# Editing an antibody Fv against bacterial arsenate reductase

Target, bacterial arsenate reductase: MTQATIYHNPRCSKSRKTLQILQDQGISIHEIRYLETPPTRDELGALCQAMAIEPQQLIRTGESLFKELGLSITDPKSRIEWLSILVDNPKLIERPIVRVCEQVVIGRPPEKVLSIL

Starting antibody Fv: VH: DVQLQESGPSLVKPSQTLSLTCSVTGDSVSNGRWSWIRKFPGNRLEYMGFVNINGETTYNPSLKSRISITRDTSKNQYYLDLNSVTTEDTATYYCANSARGYWGQGTLVTVSA VL: DIVLTQSPATLSVTPGNSVSLSCRASQSIDFFLHWYQQKSHESPRLLIKYESTLDSGIPSRFSGSGSGTDFTLSINSVETEDFGMYFCQQSFGKSGTFGGGTKLEIK

Co-folded model of the target and the binder:
């Protein structure tokens, strides 16, 4: 039975639209409210690996918290350091993240999720 | 090569229950959203309702008191029951997974005394 | 209830010319608008999903556009196999609805 895991922010319109697309498809949905229950570092690392991206590419650099922490994506930080920053500051995580089996996408635009169904 | 096939009576008397079966091959009715849609004379389409992966149903409010959609995952079939039919329920009935573009051939059901 | 109003009811075109079909929603449905084609004695065929995304195997001469309440299906260089009925359908509400259809016929 096919299941999609969505790392969801109900206050984000693209996250809500992505969720509704999954509902339209009738797929089983496991919703994670990642701002309340952040993913583990290993979990987030696996998501990045499945998308073939570095953790820096998952950062919402326009978020005020990014500036408040004094961060720059060019900082000489390790992969593990970047993952730890995102886990500790989940508002910085780009959303929604959707996983179906081994495939992961960011629902930006929301209809991109159709490519992994 | 997903295929849907409607089956059931072509003639139903007023006040009776219209019962149709959709047989699905190439996919499982336990996966996705499986719906019933009908086309009236004059080419108007009506979305009747669906059953989801978890067995939950959603119905068109205009039909809510009369419609039931169920499924049998062991037979890979899902069903339409429409109660208390009138001649206005004469239509071609389709089973579909419309989000994925899968449709049956359609079956004409005439409601007549 | 979300009402979808399609216009024109009938559109006559010479093959090779381009056409646009309109669907207007009674309230904003965001991008949750889909387009179907139905030829005589055939089942509906999904063309466009979510406003502008072509379904698999649909020719690129079909395209969708629009915003919130106003949606357009465009067919560039109509071919003889394109004649038939076209319906819009929304999935924004809990129960979907279809528009009344546009008949595309040969001029």
């Amino acid at each position: 039975m096919t299941q999609a895991t969505i790392y969801h922010n109900p206050r984000c319109s693209k996250s809500r639209k992505t969720l509704q697309i999954l509902q339209d498809q009738g797929i089983s949905i496991h919703e994670i409210r990642y701002l309340e229950t952040p993913p583990t570092r290993d979990e987030l690392g696996a998501l990045c690996q499945a998308m073939a991206i570095e953790p820096q590419q998952l950062i919402r650099t326009g978020e005020s918290l990014f500036k408040e922490l004094g961060l720059s994506i060019t900082d000489p930080k390790s992969r593990i350091e970047w993952l730890s920053i995102l886990v500790d500051n989940p508002k910085l995580i780009e959303r929604p993240i959707v996983r179906v089996c081994e495939q992961v996408v960011i629902g930006r635009p929301p209809e991109k999720v159709l490519s992994i169904l | 090569d997903v295929q849907l096939q409607e089956s059931g009576p072509s003639l139903v008397k007023p006040s009776q229950t219209l019962s149709l079966t959709c047989s699905v091959t190439g996919d499982s009715v336990s996966n996705g959203r499986w719906s019933w849609i009908r086309k009236f004379p004059g080419n108007r389409l009506e979305y009747m309702g669906f059953v989801n992966i978890n067995g939950e149903t959603t119905y068109n409010p205009s039909l809510k008191s009369r419609i039931s959609i169920t499924r049998d995952t062991s037979k890979n079939q899902y069903y339409l029951d429409l109660n208390s039919v009138t001649t206005e329920d004469t239509a071609t009935y389709y089973c579909a997974n419309s989000a994925r573009g899968y449709w049956g051939q359609g079956t004409l059901v005439t409601v007549s005394a | 209830d979300i009402v979808l109003t399609q216009s024109p009811a009938t559109l006559s075109v010479t093959p090779g010319n381009s056409v646009s079909l309109s669907c207007r929603a009674s309230q904003s449905i965001d991008f949750f608008l889909h387009w179907y084609q139905q030829k005589s004695h055939e089942s509906p065929r999904l063309l466009i999903k979510y406003e502008s995304t072509l379904d698999s195997g649909i020719p690129s001469r079909f395209s969708g556009s629009g915003s919130g309440t106003d949606f357009t299906l465009s067919i560039n260089s109509v071919e003889t196999e394109d004649f038939g009925m076209y319906f819009c359908q929304q999935s924004f509400g809990k129960s979907g609805t279809f528009g009344g259809g546009t008949k595309l016929e040969i001029k």

The site spans a helical stretch from Lys17 to Gln25, the adjoining Gly26, Ile27 and Ser28, and a second helical patch containing Pro110, Glu111 and Leu114. Binder residues carry H: (heavy) or L: (light), target residues have no prefix, and numbering is sequential along each chain.

Nothing here was measured: the structures are predictions, and every binding outcome is inferred from them. Each variant is compared with the parent sequence, the best design so far, and its edits are dropped unless stated otherwise.

## H:Ile53Thr/L:Tyr50Trp/L:Ser91Tyr

Problem: What do a smaller heavy-chain residue and two larger light-chain residues do?

Solution: Predicted affinity decreases sharply, and no reliable pose emerges. In the parent sequence, H:Ile53 lies against Gly26, Ile27 and Ser28, while L:Tyr50 and L:Ser91 hydrogen-bond to Asp24. Larger rings may disrupt those bonds, though no edit is isolated.

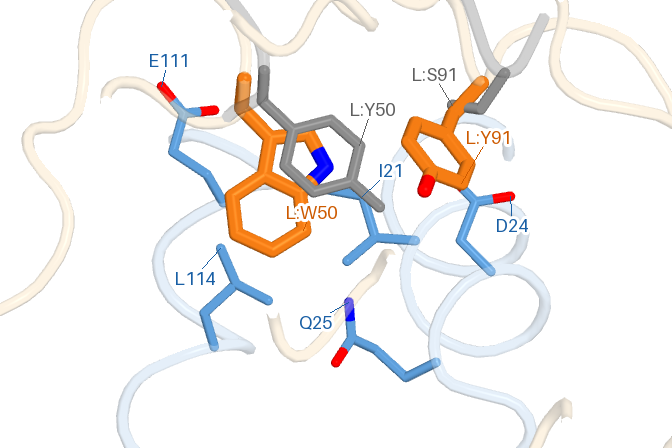
L:Tyr50Trp/L:Ser91Tyr overlaid on the parent pose near Ile21, Asp24 and Leu114, with old side chains gray, new ones orange and target residues blue. The close-ups each come from a single predicted structure, whose polar contacts are dashed; the text goes by what most predictions agree on, which may be fewer bonds.

## H:Thr58Ser

Problem: Does removing a methyl group in CDR-H2 matter?

Solution: This is a better predicted binder and becomes the parent sequence. Neither side chain holds a steady target contact, so the effect is presumably indirect. Elsewhere, H:Asn52 and H:Arg100 gain hydrogen bonds to the backbones of Asp24 and Leu114 respectively, and L:Phe32 meets Ile21.

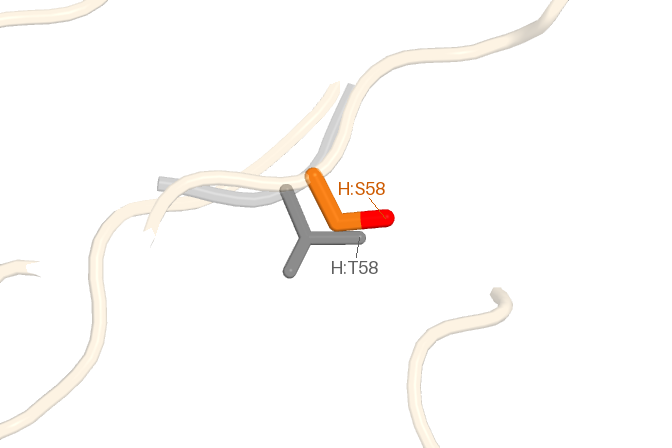
H:Thr58Ser, with the old binder overlaid on the new pose and no target residue close enough to draw.

## H:Arg33Thr/H:Ala99Val/L:Ser91Gly

Problem: What follows from shortening two polar residues and enlarging an alanine?

Solution: Computed binding goes down steeply. H:Arg33 hydrogen-bonded to Asp24 and Gln25, whereas threonine only grazes Asp24. The other two positions lose their faint contacts, and H:Asn52 and H:Ile53 lose hydrogen bonds. Arginine's reach may be important here.

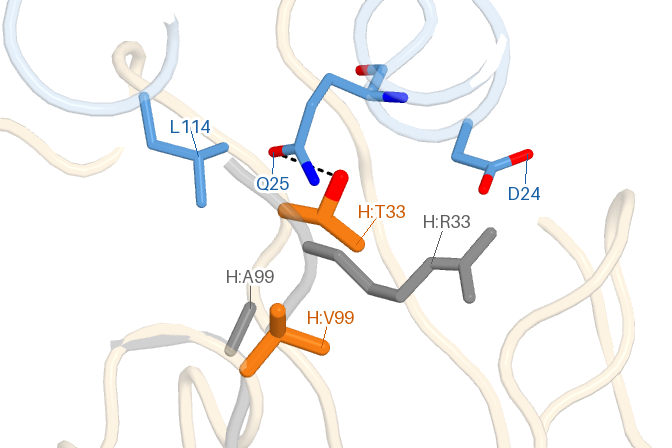
H:Arg33Thr/H:Ala99Val beside Asp24, Gln25 and Leu114.

## L:Phe92Val

Problem: How does valine compare with phenylalanine in CDR-L3?

Solution: Predicted affinity is essentially unchanged. Neither residue steadily touches the target, which may explain the tolerance, although L:Phe32 loses contact with Ile21.

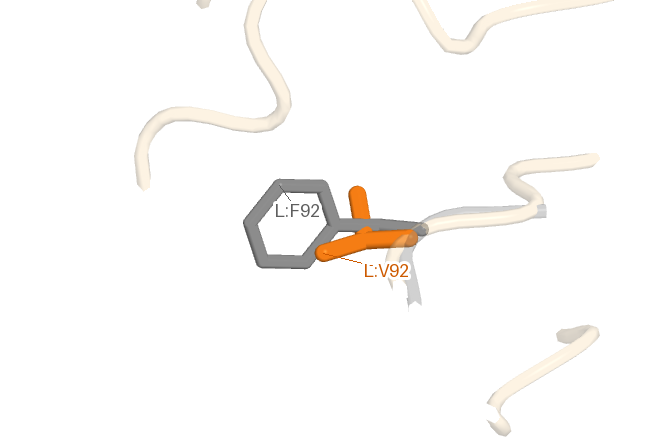
L:Phe92Val, with no target residue close enough to draw.

## H:Gly32Leu/H:Asn54Lys/L:Gly93Pro

Problem: What happens when two glycines and an asparagine are replaced?

Solution: The variant is a poorer predicted binder. The pose shifts, with H:Leu32 reaching Ile27 and the L:Pro93 backbone bonding to Gln20. However, H:Lys54 loses asparagine's backbone bond to Gly26, and H:Asn52 releases Asp24 and Gln25. These losses may outweigh the gains.

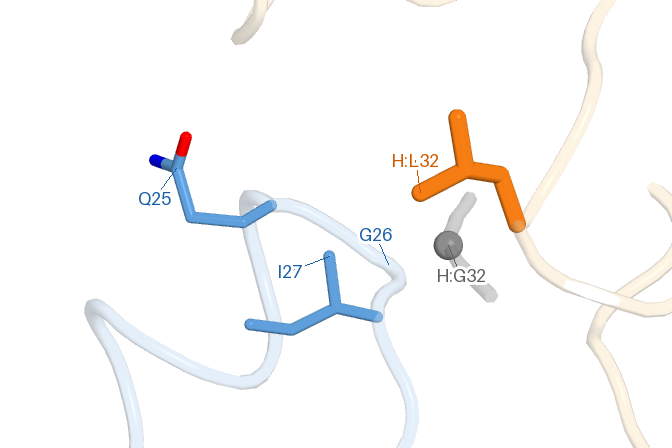
H:Gly32Leu near Gln25, Gly26 and Ile27, with the old binder overlaid on the new pose.

## H:Ala99Ser/H:Arg100Leu/L:Gly93Asp

Problem: How does changing the charge of both CDR3 loops play out?

Solution: Computed binding drops heavily, leaving no trustworthy pose. Leucine's side chain cannot reproduce H:Arg100's hydrogen bond to the Leu114 backbone, and L:Asp93 might repel nearby Asp24. Either could contribute.

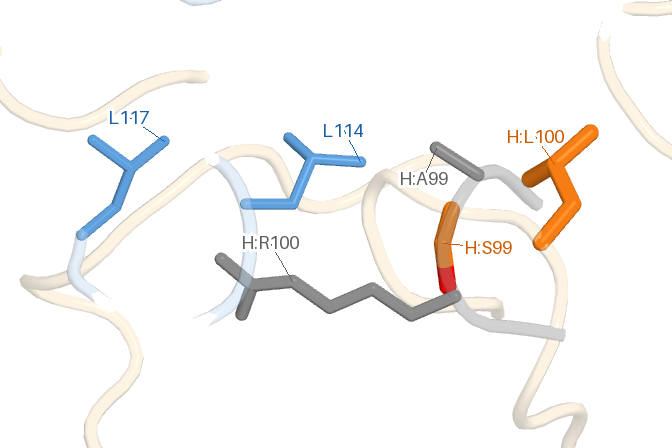
H:Ala99Ser/H:Arg100Leu overlaid on the parent pose near Leu114 and Leu117.

## H:Gly32Leu

Problem: What does this CDR-H1 leucine do alone?

Solution: It gives a much poorer predicted binder, with an uncertain pose. Glycine only brushed Gln25. Since leucine reached Ile27 in the earlier shifted pose, its fit probably depends on accompanying edits.

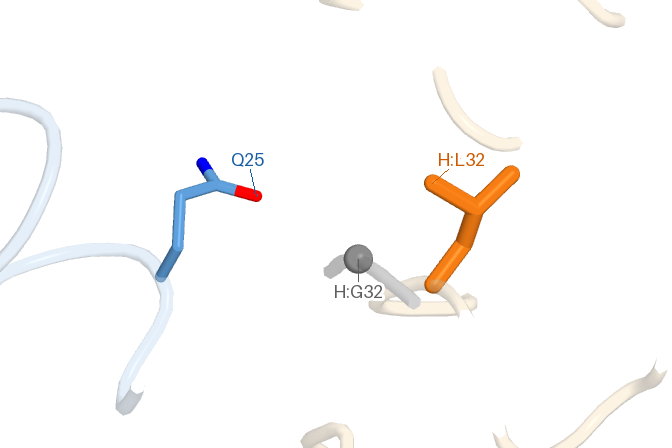
H:Gly32Leu overlaid on the parent pose beside Gln25.

## H:Gly32Arg/H:Ile53Lys/L:Phe31His

Problem: How do basic and polar side chains fare at these positions?

Solution: Predicted affinity decreases greatly, and the binder cannot be placed reliably. H:Ile53 lay against Gln25 and Ile27, and L:Phe31 against Lys17, Ile21 and Pro110. These largely nonpolar contacts may suit lysine and histidine poorly.

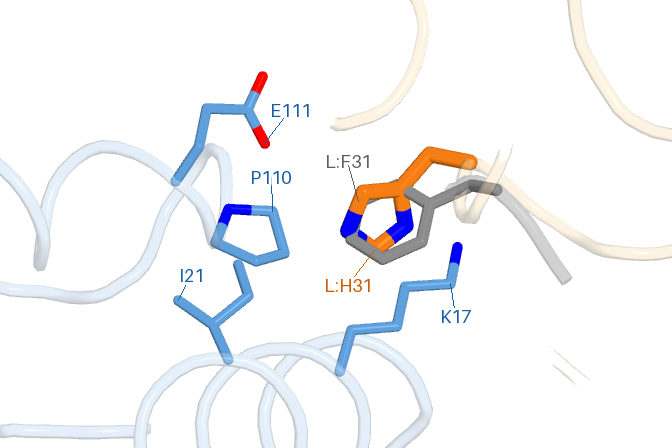
L:Phe31His with Lys17, Ile21, Pro110 and Glu111.

## H:Arg33Lys/L:Thr53Asp/L:Gly93Leu

Problem: What comes of exchanging one base for another while adding an acid and a leucine?

Solution: Computed binding goes far down, with no dependable pose. Lysine keeps H:Arg33's charge but lacks its hydrogen-bonding geometry. Aspartate also puts negative charge where L:Thr53 bonded to Glu111, so repulsion is another possible cause.

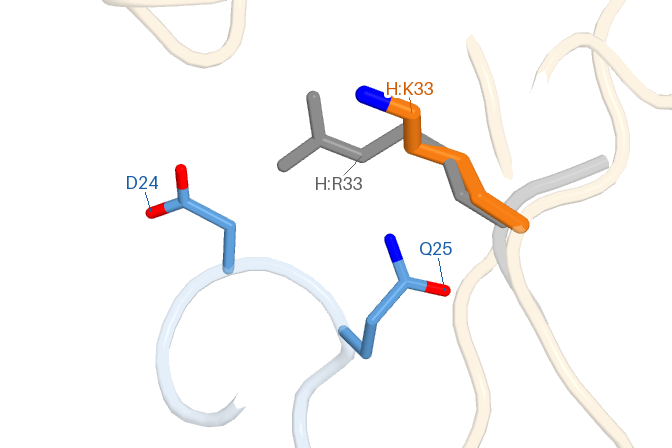
H:Arg33Lys overlaid on the parent pose near Asp24 and Gln25.

## H:Arg33Ser/L:Asp30Ser/L:Gly93Asp

Problem: What if two charged residues become serine and a glycine becomes aspartate?

Solution: The result is a far poorer predicted binder without a settled pose. Serine can neither match H:Arg33's reach toward Asp24 nor replace L:Asp30's salt bridge with Lys17. The separate costs are unknown.

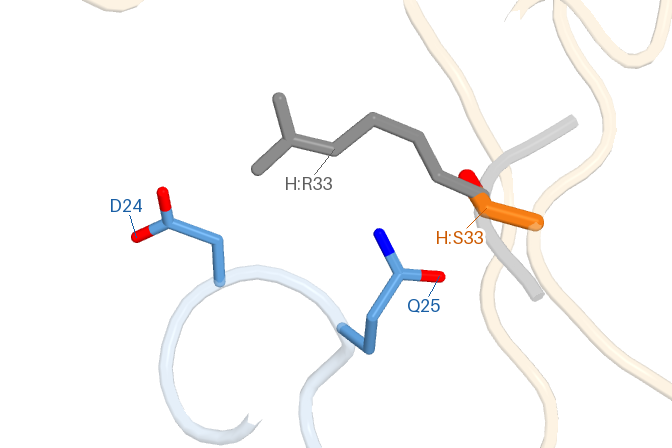
H:Arg33Ser overlaid on the parent pose near Asp24 and Gln25.

## L:Thr53Val

Problem: What does swapping a hydroxyl for a methyl do in CDR-L2?

Solution: Predicted affinity decreases. Valine still rests against Glu111 but cannot hydrogen-bond to it, a plausible cost in this parent sequence. The pose also shifts, giving H:Arg33 a salt bridge with Asp24 while H:Asn52 loses Asp24 and Gln25.

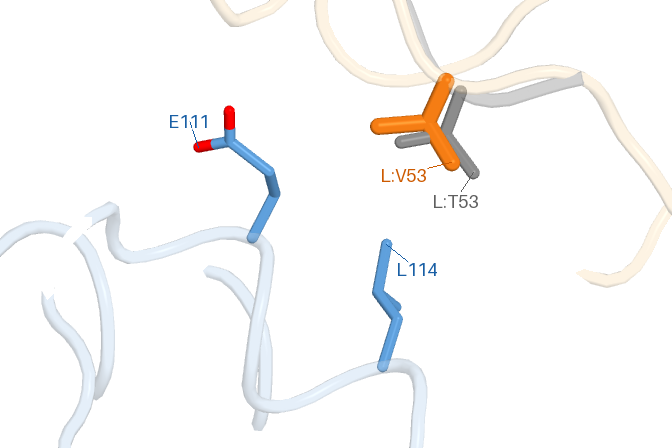
L:Thr53Val near Glu111 and Leu114, with the old binder overlaid on the new pose.

## H:Ile53Thr/L:Phe31Thr/L:Phe32Thr

Problem: How does threonine perform at three hydrophobic positions?

Solution: Computed binding falls a long way, and no convincing pose appears. H:Ile53 covered Ile27, and both phenylalanines covered Ile21. Small, polar threonines probably bury these surfaces less well.

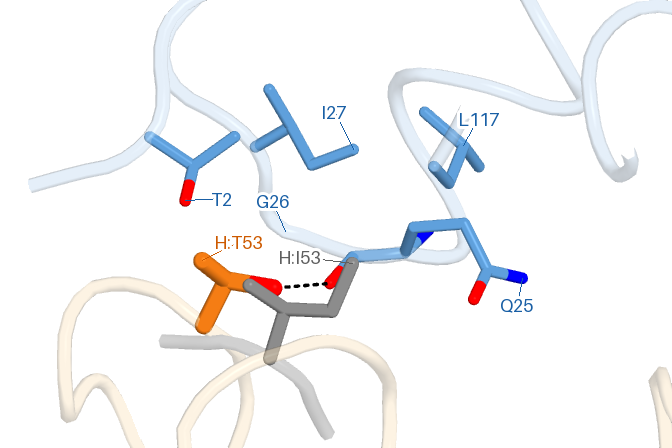
H:Ile53Thr with Gln25, Gly26 and Ile27.

## H:Gly32Leu/H:Ile53Val/L:Phe31Met

Problem: What happens when the CDR-H1 leucine is combined with two hydrophobic exchanges?

Solution: Predicted affinity increases, and all three edits enter the parent sequence. In a shifted pose, H:Leu32 contacts Ile27, H:Val53 moves from Gln25 and Ile27 to Ile27 and Ser28, and L:Met31 leaves Lys17 and Ile21 to lie against Pro110 and Glu111. H:Arg33 now bonds to the Gln23 and Gly26 backbones. The smaller valine may make room for leucine, but no variant tests that pair alone.

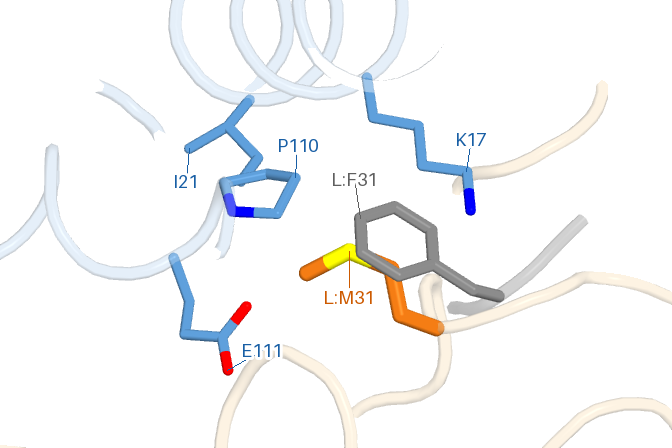
L:Phe31Met with Lys17, Ile21, Pro110 and Glu111.

## H:Ala99Leu/L:Met31Ile/L:Thr53Val

Problem: What do three branched aliphatic residues bring?

Solution: Computed binding stays about level, so the parent sequence stands. L:Val53 sits against Glu111 and Leu114, which threonine now only skimmed. H:Leu99 keeps alanine's contact with Asp24 but not Gln25, and L:Ile31 gives up methionine's packing on Pro110 and Glu111. Gains and losses may cancel.

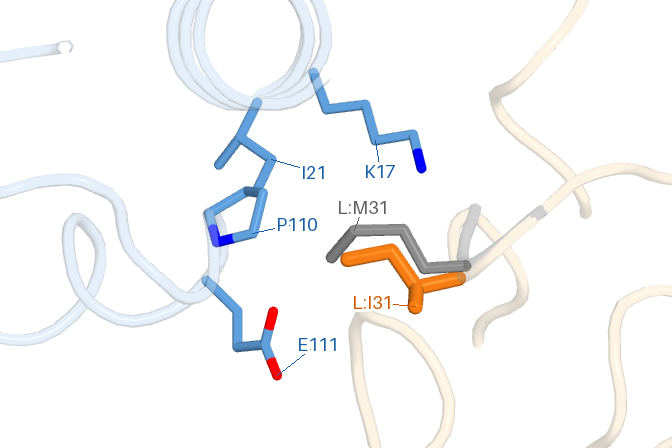
L:Met31Ile with Lys17, Ile21, Pro110 and Glu111.

## H:Arg33Asn/L:His34Asn/L:Tyr50His

Problem: How do smaller polar residues behave around Asp24?

Solution: Predicted affinity decreases drastically, and the pose is unresolved. H:Arg33 bonded to Gln23 and Gly26, L:Tyr50 bonded to Asp24 while covering Ile21 and Leu114, and L:His34 merely grazed Asp24. The replacements may be too short.

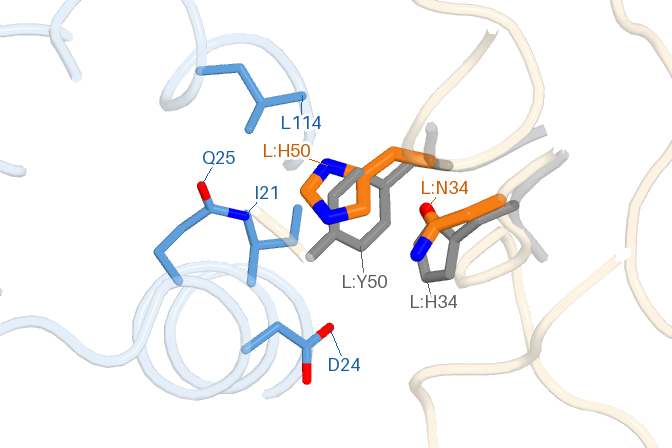
L:His34Asn/L:Tyr50His overlaid on the parent pose near Ile21, Asp24, Gln25 and Leu114.

## H:Ala99Leu/L:Ile29Val/L:Thr53Val

Problem: What if the same leucine and valine accompany a different CDR-L1 edit?

Solution: Computed binding goes up, making this the parent sequence. Again H:Leu99 meets Asp24, and L:Val53 meets Glu111 and Leu114. Position L:29 has no steady contact before or after. The advantage over the similar earlier variant could come from keeping L:Met31 or indirectly from L:Val29. Unlike before the pose shifted, threonine at L:53 has no bond to Glu111 to lose.

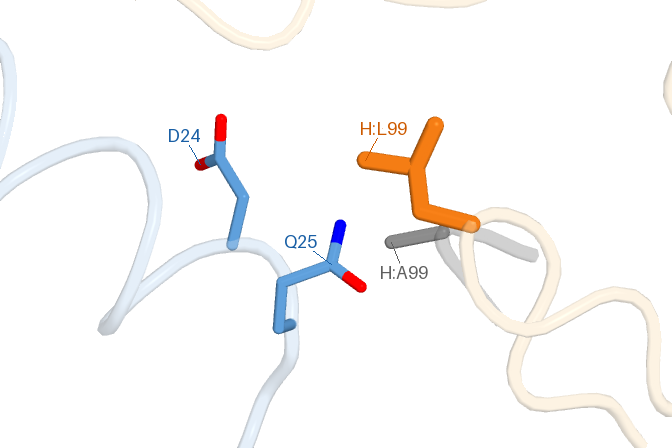
H:Ala99Leu beside Asp24 and Gln25.

## L:Tyr50His/L:Ser91Leu/L:Phe92Leu

Problem: What follows from replacing two hydroxyl-bearing residues and a phenylalanine?

Solution: This is a much poorer predicted binder. L:His50 still touches Ile21 and Leu114 but loses tyrosine's hydrogen bonds to Asp24 and Gln25. L:Leu91 loses serine's bonds to Gln20 and Asp24, while L:92 remains marginal. L:Met31 also leaves Lys17 and Pro110. The missing hydrogen bonds are a likely cause.

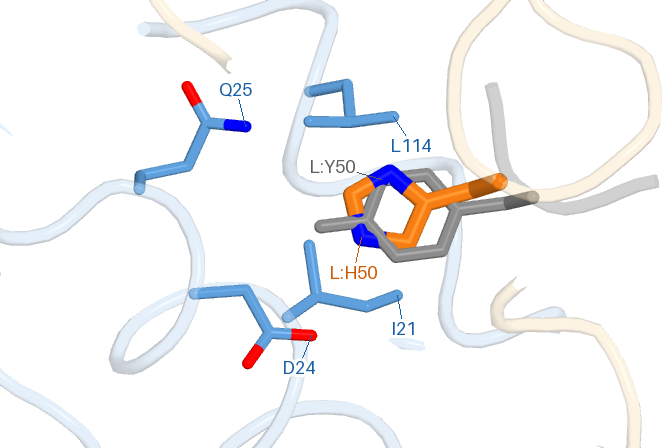
L:Tyr50His with Ile21, Asp24, Gln25 and Leu114.

## What the target wants

The best design carries H:Gly32Leu/H:Ile53Val/H:Thr58Ser/H:Ala99Leu/L:Ile29Val/L:Phe31Met/L:Thr53Val. It is a far better predicted binder than the start, with a confidently modelled interface.

Final sequence: VH: DVQLQESGPSLVKPSQTLSLTCSVTGDSVSNLRWSWIRKFPGNRLEYMGFVNVNGETSYNPSLKSRISITRDTSKNQYYLDLNSVTTEDTATYYCANSLRGYWGQGTLVTVSA VL: DIVLTQSPATLSVTPGNSVSLSCRASQSVDMFLHWYQQKSHESPRLLIKYESVLDSGIPSRFSGSGSGTDFTLSINSVETEDFGMYFCQQSFGKSGTFGGGTKLEIK

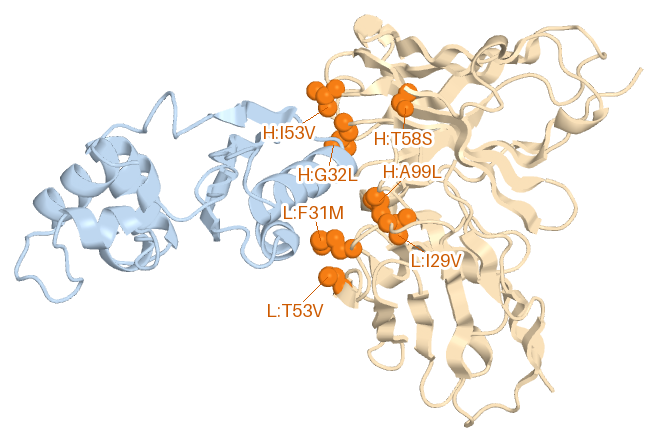
The final complex, with the target pale blue, the binder pale orange and side chains that differ from the start as orange spheres.

The predictions favor a polar center, with the hydroxyls of L:Tyr50 and L:Ser91 bonding to Asp24 and a long H:Arg33 holding the Gln23 and Gly26 backbones. Every variant replacing one of these fared much worse, though always with other edits present. L:Asp30 supplies an acidic partner for Lys17.

Around that center, they favor hydrophobic side chains: H:Leu32 and H:Val53 on Ile27, L:Met31 on Pro110, L:Phe32 along Lys17 and Gln20, and the L:Tyr50 ring and L:Val53 on Leu114.

They argue against making that rim polar, adding acids near Asp24 or Glu111, and assuming an edit transfers between backgrounds. H:Gly32Leu and L:Thr53Val each lowered predicted affinity alone, yet both belong to the best design.